A helix-borne tryptophan was the most distinctive residue of the site studied on the pyocin activator protein PrtN from Gammaproteobacteria. The binder was an antibody Fv, with heavy (HC) and light (LC) chains each numbered sequentially. All structures and outcomes were predicted by modelling, and none was tested experimentally.

Target sequence: MLARDLLYRYGPLLGQDELWRALGYMSLDGLRQAQARGTVPVHVFSLEKRRGKFALSRDVAHWLASQFLAPDQAVPT

Starting design: VH: EVQLVESGGGLVQPKGSLKLSCATSGFYFYYNPMHWVRQAPGKDLEWVARINSKTNSYATYYAASVKDRITISRDDSQSMLYLEMNSLRSEDTAMYYCVRESIGIFQEIDFFWGQGTTLTVSS VL: EIQMTQTTSSLSASLGDRVTISCRASQDISNYLNWYQQQPDGAVKLLIYYASKLHSGVPSRFSGSGSGTDYSLTITNLEQEDIATYFCQQEGNKPDTFGGGTKLEIK

Structure prediction before any mutation:
């Protein structure tokens, strides 16, 4: 459900301002600090010939869902 | 509820080996960096090792005092954290705590501690 | 690595008192400073993170302050359950390091 909404709004990738906002950081610098500390909850990657950092919309949605649901109620995938 | 239950402690002779376990439940273990922290009797807390999540390449970091003798590992499918210790010394005698690191969606930090398991290295 | 110093190893106070526990880092840790409470039975819980932020479920009579190298934990209206050892920990530079602890006793 949440993954479908993110995919519909943003497509399969979240980048730039959409990424750190969706992960709950206050700024791009907040995301950068979390990367340096190794606390970003999803895989963040670069794309060849594209600027900035990206994550899969499904990974962000899955992580967000995990913050509100007990493990025995987790959405699979 | 979040639970971290350490086990595998006990009495070991010098130069022996031991593997500590931490069984976790009540949260999505997959997302969390995990730590081992120890406290020798009457001494300061000493950070021992950290292992990151799969999304951060399971990156590990060890205290200098234990590097090359200790391996931290995790099994995400069983929600288990491990600490394998070799070439044990008397100074490794301590209570060993499993600790969960997390950051919530409002950037609140949590370090949740288990109750600990005792390792005694007899001479 | 960064050395964390708690110069007071034990402290006696009365119920209802205000106490302050100090922690000093050997170099700037940019507020990456946590406070923990360790019960006599060994159980440990987080009180304060990022120098001054109160962890969820911790009574508001606990507070943290400081910056740079100098940090403090303040407990007001001291209660019986506050009998514990209090540790600071920095996470501004690896490896994470702990202070030596301050044991709080009620007179």
């Amino acid at each position: 459900m949440l993954a479908r909404d993110l995919l519909y709004r943003y497509g399969p990738l979240l980048g730039q301002d959409e990424l750190w906002r969706a992960l709950g950081y206050m700024s791009l610098d907040g995301l950068r600090q979390a990367q340096a500390r190794g606390t970003v909850p999803v895989h963040v990657f670069s794309l060849e010939k594209r600027r900035g950092k990206f994550a899969l919309s499904r990974d962000v949605a899955h992580w967000l869902a995990s913050q509100f649901l007990a493990p025995d109620q987790a959405v699979p995938t | 509820e979040v639970q971290l239950v350490e086990s595998g402690g006990g009495l070991v002779q010098p130069k022996g080996s031991l593997k500590l376990s931490c069984a976790t439940s009540g949260f999505y273990f997959y997302y969390n960096p995990m730590h081992w922290v120890r406290q020798a009797p009457g001494k300061d807390l000493e950070w021992v090792a950290r292992i990151n999540s799969k999304t951060n390449s399971y990156a590990t970091y060890y205290a200098a005092s234990v590097k090359d003798r200790i391996t931290i590992s995790r099994d995400d499918s069983q929600s288990m954290l491990y600490l394998e210790m070799n070439s044990l010394r008397s100074e490794d005698t301590a209570m060993y705590y499993c600790v969960r690191e997390s950051i919530g969606i409002f950037q609140e930090i949590d370090f949740f501690w288990g109750q600990g398991t005792t390792l005694t290295v007899s001479s | 690595e960064i050395q964390m110093t708690q110069t007071t190893s034990s402290l006696s106070a009365s119920l209802g008192d205000r106490v302050t526990i100090s922690c000093r880092a050997s170099q700037d840790i940019s507020n990456y400073l946590n406070w923990y409470q360790q019960q006599p039975d060994g159980a440990v819980k987080l009180l304060i993170y990022y120098a001054s932020k109160l962890h969820s479920g911790v009574p508001s009579r606990f507070s943290g302050s400081g910056s740079g190298t100098d940090y403090s934990l303040t407990i007001t209206n001291l209660e019986q359950e506050d009998i514990a050892t209090y540790f600071c920990q920095q996470e501004g530079n690896k490896p994470d390091t702990f202070g030596g602890g301050t044991k709080l006793e009620i007179k």

Binder residues are marked HC or LC, and unmarked residues belong to the target. Initially, HC CDR-H1 and CDR-H3 lay against the helix bearing that tryptophan, W63, while HC CDR-H2 hydrogen-bonded to the backbone at R37, G38 and V40, and the LC met Q33 and R37. Each trial was compared with the reference, the best design up to that point.

The first trial introduced HC F27I+I105V+Q107P. HC F27 had grazed P71, HC I105 had packed against W63, Q67 and F68, and HC Q107 had touched Y25 and hydrogen-bonded to the G24 backbone. Predicted binding fell relative to the reference, and no reliable pose emerged. Valine offers less nonpolar surface and proline cannot donate a hydrogen bond, but their effects could not be separated.

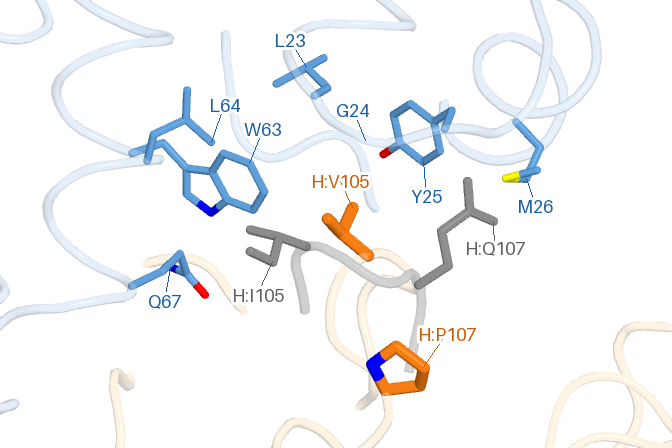
HC I105V+Q107P near target G24, Y25, W63 and Q67, with old side chains in gray, new ones in orange and target residues in blue. The close-ups each come from a single predicted structure, whose polar contacts are dashed; the description keeps to bonds found in a majority of the models.

HC N52Y replaced a CDR-H2 asparagine that hydrogen-bonded to the G38 backbone. There was reason to expect weaker binding. The variant could not be placed with confidence, perhaps because a bulky ring did not fit so close to the target's main chain.

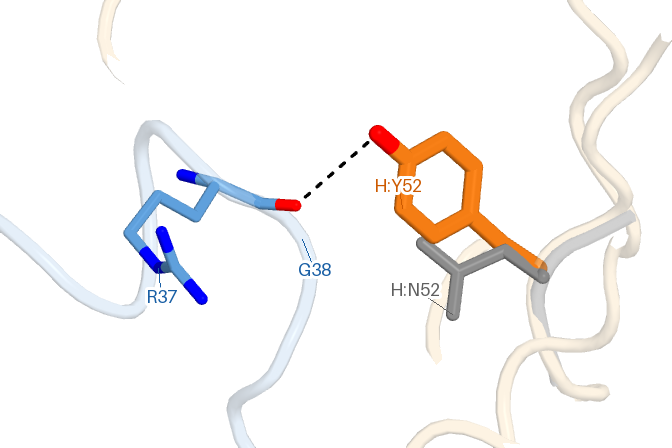
HC N52Y beside target R37 and G38.

In HC G26W+I103V+I105L, the original residues had respectively brushed P71, rested on T39, and packed against W63, Q67 and F68. This binder was predicted to engage the target more tightly, and it became the reference. HC W26 reached D72, HC V103 and HC L105 kept their predecessors' partners, and HC N56 gained a hydrogen bond to the G38 backbone. Added tryptophan surface or a better aliphatic fit could have been responsible.

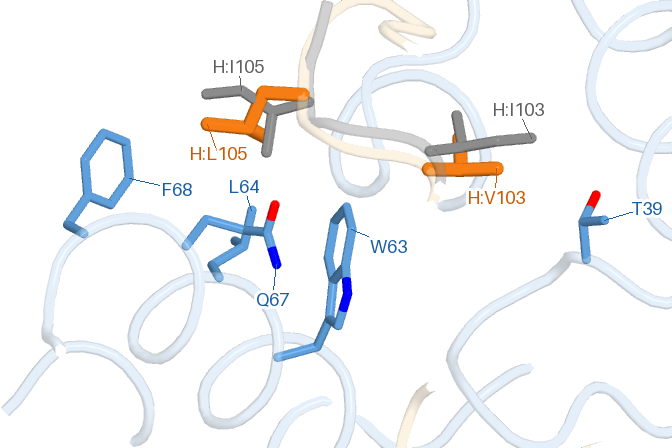
HC I105L+I103V with target T39, W63, Q67 and F68.

The next trial combined HC Y28I+E101L+L105V with LC Y32V. HC Y28 had lain on S66, A70 and P71, HC E101 had skimmed T39, and HC L105 had covered W63, Q67 and F68. LC Y32 had hydrogen-bonded to Q33 and packed against R37. Binding was expected to be far weaker than the reference's, and the pose was uncertain. Removing both rings while shortening the leucine plausibly cost too much contact surface.

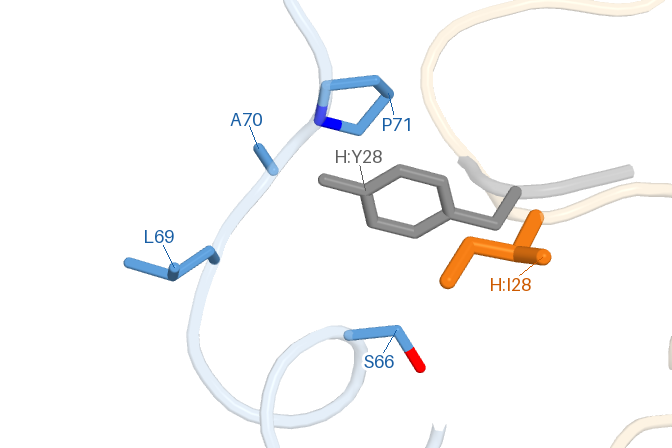
HC Y28I near target S66, A70 and P71, with the variant superimposed on the earlier design's pose.

HC Y31T+N56Q+Q107W altered all three HC loops. HC Y31 had packed against W63 and S66 and hydrogen-bonded to the W63 backbone, HC N56 had bonded to the G38 and V40 backbone, and HC Q107 had touched Y25. Carrying these mutations, the binder was predicted to bind far worse, with no dependable pose. Threonine may have been too short to replace the ring, or glutamine too long to preserve the backbone bonds.

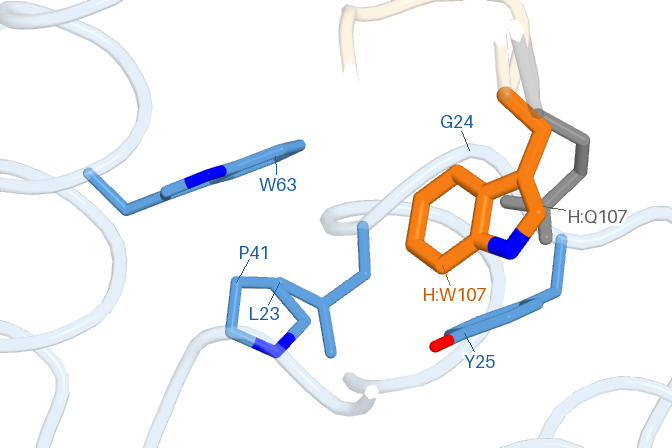
HC Q107W with target G24, Y25 and W63.

LC E91D shortened a CDR-L3 glutamate that formed a salt bridge and a backbone hydrogen bond with R37. Once it was introduced, the modelled interaction was about as strong as before, and the reference was retained. Aspartate made both contacts, suggesting that the flexible arginine could accommodate either length of acid.

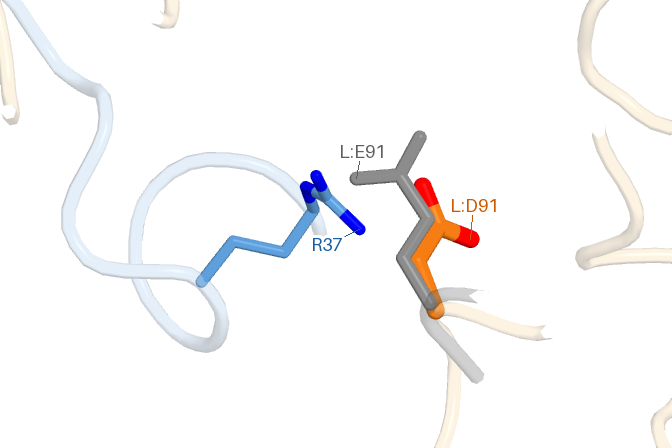
LC E91D beside target R37.

HC Y31N changed only the tyrosine that lay on W63 and S66 and bonded to the W63 backbone. The computed result was a loss of binding relative to the reference, without a trustworthy pose. Asparagine can form hydrogen bonds, but it probably lacked the reach and flat surface suited to this helix.

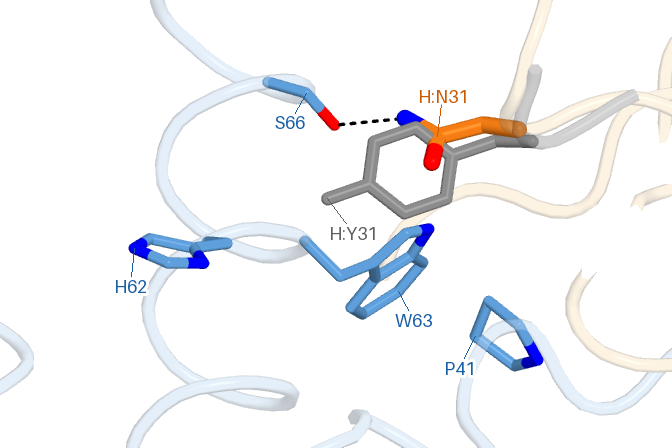
HC Y31N among target P41, H62, W63 and S66.

HC T55A trimmed a CDR-H2 threonine that packed against V42 and H43. There was reason to expect much stronger binding, and the variant became the reference. Alanine touched only V42. Elsewhere, HC Y28 gained a hydrogen bond to the L69 backbone and HC R50 one to the G38 backbone, while LC E91 packed against R37 and HC N56 gave up its bond to G38. Removing a branched side chain may have let the Fv settle more comfortably against the target.

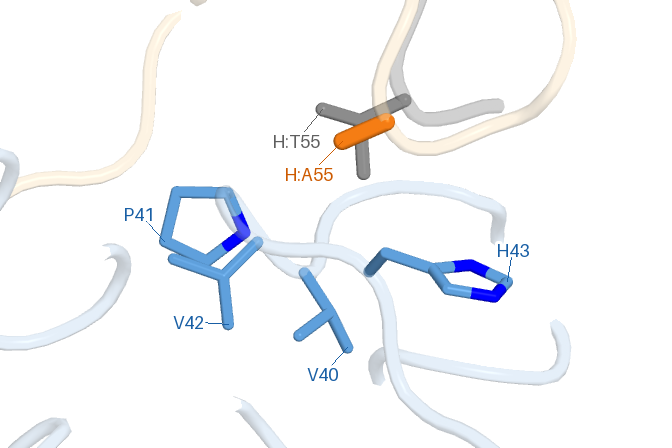
HC T55A against target V40, P41, V42 and H43.

HC Y28N+L105P+Q107G followed. HC Y28 had packed on S66 and P71 and bonded to the L69 backbone, HC L105 had contacted W63 and Q67, and HC Q107 had lain on Y25. The binder was predicted to hold the target far less tightly. HC N28 retained only S66, HC P105 still met W63 and Q67, and HC G107 merely grazed G24. Lost packing on P71 and Y25 was a likely cause, although proline and glycine could also have disturbed CDR-H3.

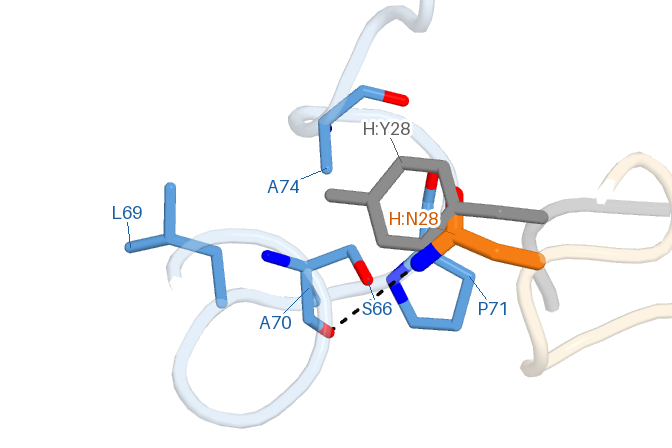
HC Y28N near target S66, L69 and P71.

HC Y31G+A55T+G104L changed the tyrosine on W63 and S66, the alanine on V42, and a glycine that lightly touched W63 and Q67. Expected binding was far below the reference's, and no convincing pose was found. The variant reversed the favorable alanine substitution and removed a ring whose replacement had already been costly, so the leucine's part remained unclear.

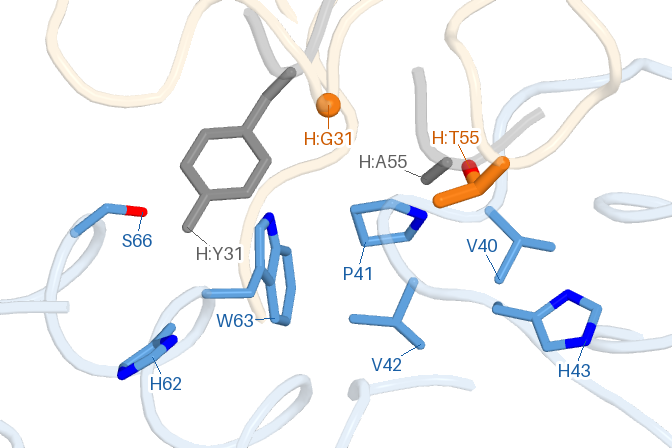
HC A55T+Y31G with target V42, H43, W63 and S66.

In HC Y30I+P33I+E101R+Q107E, the first three positions had made only glancing contact with T77, G38 and T39, respectively, while HC Q107 had packed on Y25. With these mutations the binder was predicted to bind better, and it became the reference. HC I33 and HC R101 both packed on T39, HC E107 stayed on Y25, and HC I30 made no persistent contact. HC N56 gained backbone bonds to G38 and T39, HC N52 lost its bond to G38, and HC V103 moved from T39 to P41. Fuller enclosure of T39 may have outweighed the placement of HC R101 near the like-charged R37.

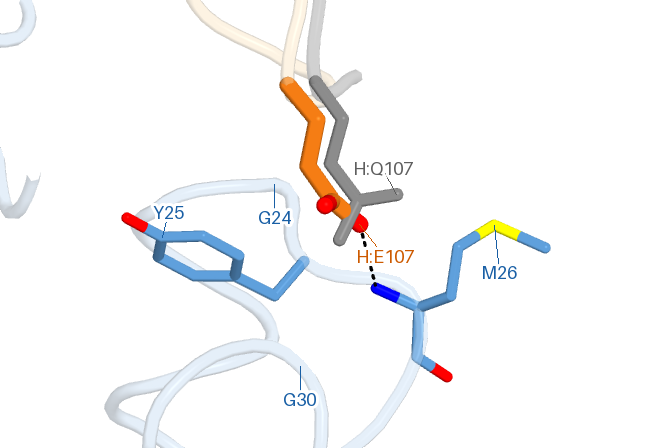
HC Q107E beside target G24, Y25 and M26.

HC Y28F+N32S+R101F+F111I was examined next. HC Y28 had packed on S66 and P71 and bonded to the A70 backbone, and HC R101 had lain on T39 near R37, whereas HC N32 and HC F111 had no stable target contact. The modelled interaction remained about level, so the reference stood. HC F28 covered S66, A70 and P71, and HC F101 kept T39, suggesting that neither the hydroxyl nor the positive charge was essential. Any relief of repulsion may have been offset by lost contacts, including backbone bonds from HC N56 to T39 and from LC K94 to A36.

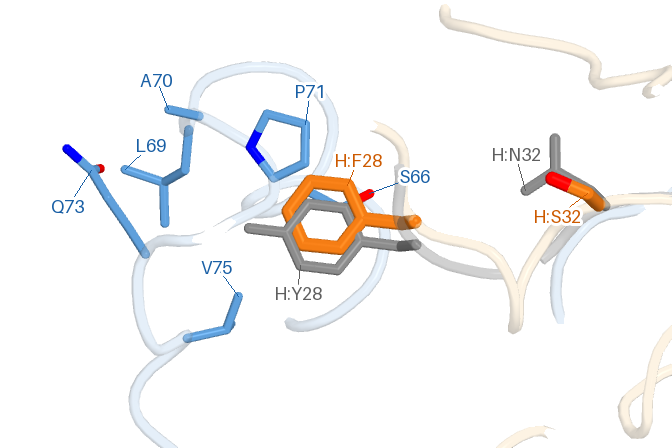
HC Y28F+N32S near target S66, A70 and P71.

Another trial paired HC Y31F+G104L with LC Y32N. HC Y31 had packed on W63 and S66, HC G104 had brushed W63 and Q67, and LC Y32 had bonded to Q33 and lain against R37. The prediction was a loss of binding. HC F31 kept its partners and added H62, HC L104 still made scant contact, and LC N32 bonded to R37 but left Q33. Contacts between HC W26 and D72, HC R50 and G38, and HC N56 and T39 disappeared. Despite new bonds elsewhere, the Fv may have shifted to a poorer fit.

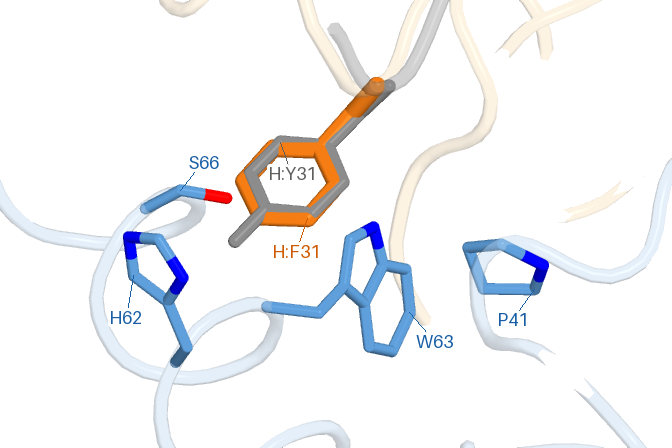
HC Y31F among target H62, W63 and S66.

HC Y28R+A55I+G104L+L105M replaced the tyrosine on S66, A70 and P71, the alanine on V42, the glycine near W63 and Q67, and the leucine that packed on W63, L64 and F68 and bonded through its backbone to Q67. There was reason to expect far weaker binding. HC R28 kept only S66, HC M105 lost F68, and HC L104 added little. HC I55 spread across P41, V42 and H43, but as with threonine, this broader contact may have held the loop away, since HC R50 and HC N56 lost backbone bonds to G38 and T39.

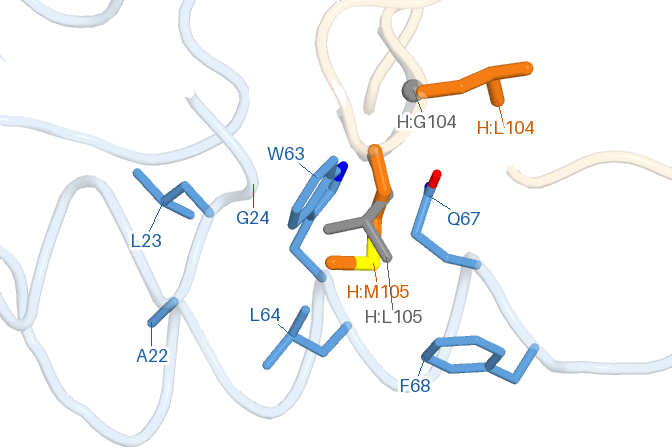
HC L105M+G104L with target W63, L64, Q67 and F68.

HC W26P+Y31H+N52G was combined with LC Y32F. The HC residues had respectively packed on D72, packed on W63 and S66, and grazed G38, while LC Y32 had engaged Q33 and R37. This binder was predicted to engage the target far less tightly. HC P26 touched P76 instead, HC H31 bonded to H62 but left S66, HC G52 had no lasting contact, and LC F32 packed on Q33 and R37 without a hydrogen bond. HC Y28 also withdrew from A70 and P71, suggesting that CDR-H1 had been displaced.

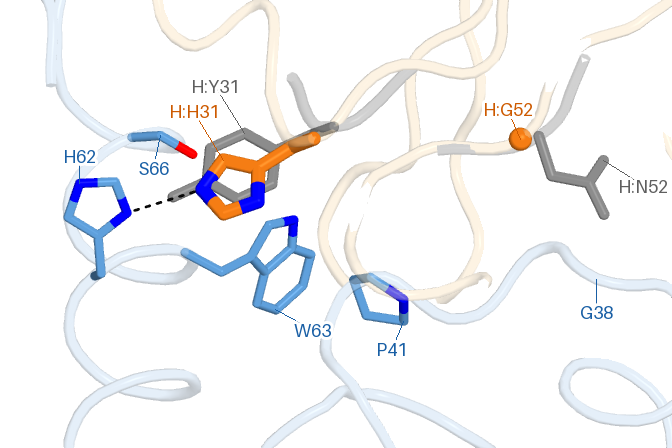
HC Y31H+N52G near target G38, H62, W63 and S66.

The best design overall therefore carried HC G26W+Y30I+P33I+T55A+E101R+I103V+I105L+Q107E with an unchanged LC. Its predicted binding was far better than the starting design's, although confidence in the interface was only moderate.

Final design: VH: EVQLVESGGGLVQPKGSLKLSCATSWFYFIYNIMHWVRQAPGKDLEWVARINSKANSYATYYAASVKDRITISRDDSQSMLYLEMNSLRSEDTAMYYCVRRSVGLFEEIDFFWGQGTTLTVSS VL: EIQMTQTTSSLSASLGDRVTISCRASQDISNYLNWYQQQPDGAVKLLIYYASKLHSGVPSRFSGSGSGTDYSLTITNLEQEDIATYFCQQEGNKPDTFGGGTKLEIK

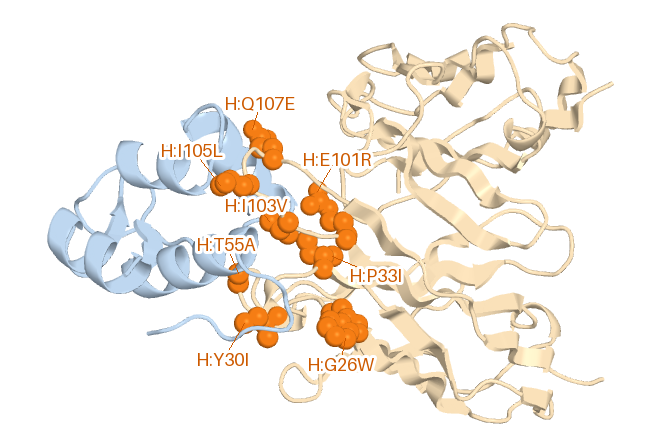
The final complex, with the target in pale blue, the binder in pale orange and side chains that differ from the start as orange spheres.

Taken together, the predictions favored a binder that covered the W63 helix with rings and aliphatic side chains while hydrogen-bonding to the backbone from R37 to V40. The helix and following loop were best served by tyrosine at HC 31, tyrosine or phenylalanine at HC 28, and leucine at HC 105, with tryptophan at HC 26 reaching D72. Along the backbone stretch, HC R50 and HC N56 supplied hydrogen bonds, HC I33 and a large residue at HC 101 packed on T39, and a small alanine at HC 55 faced V42. Glutamine or glutamate at HC 107 suited Y25, and R37 accepted either acid at LC 91 alongside LC Y32.

Single mutations argued against tyrosine at HC 52, asparagine at HC 31 and threonine at HC 55. The predictions also disfavored nonaromatic residues at HC 28, isoleucine at HC 55, leucine at HC 104, valine at HC 105 and replacement of LC Y32, although these were seen only in combination with other mutations.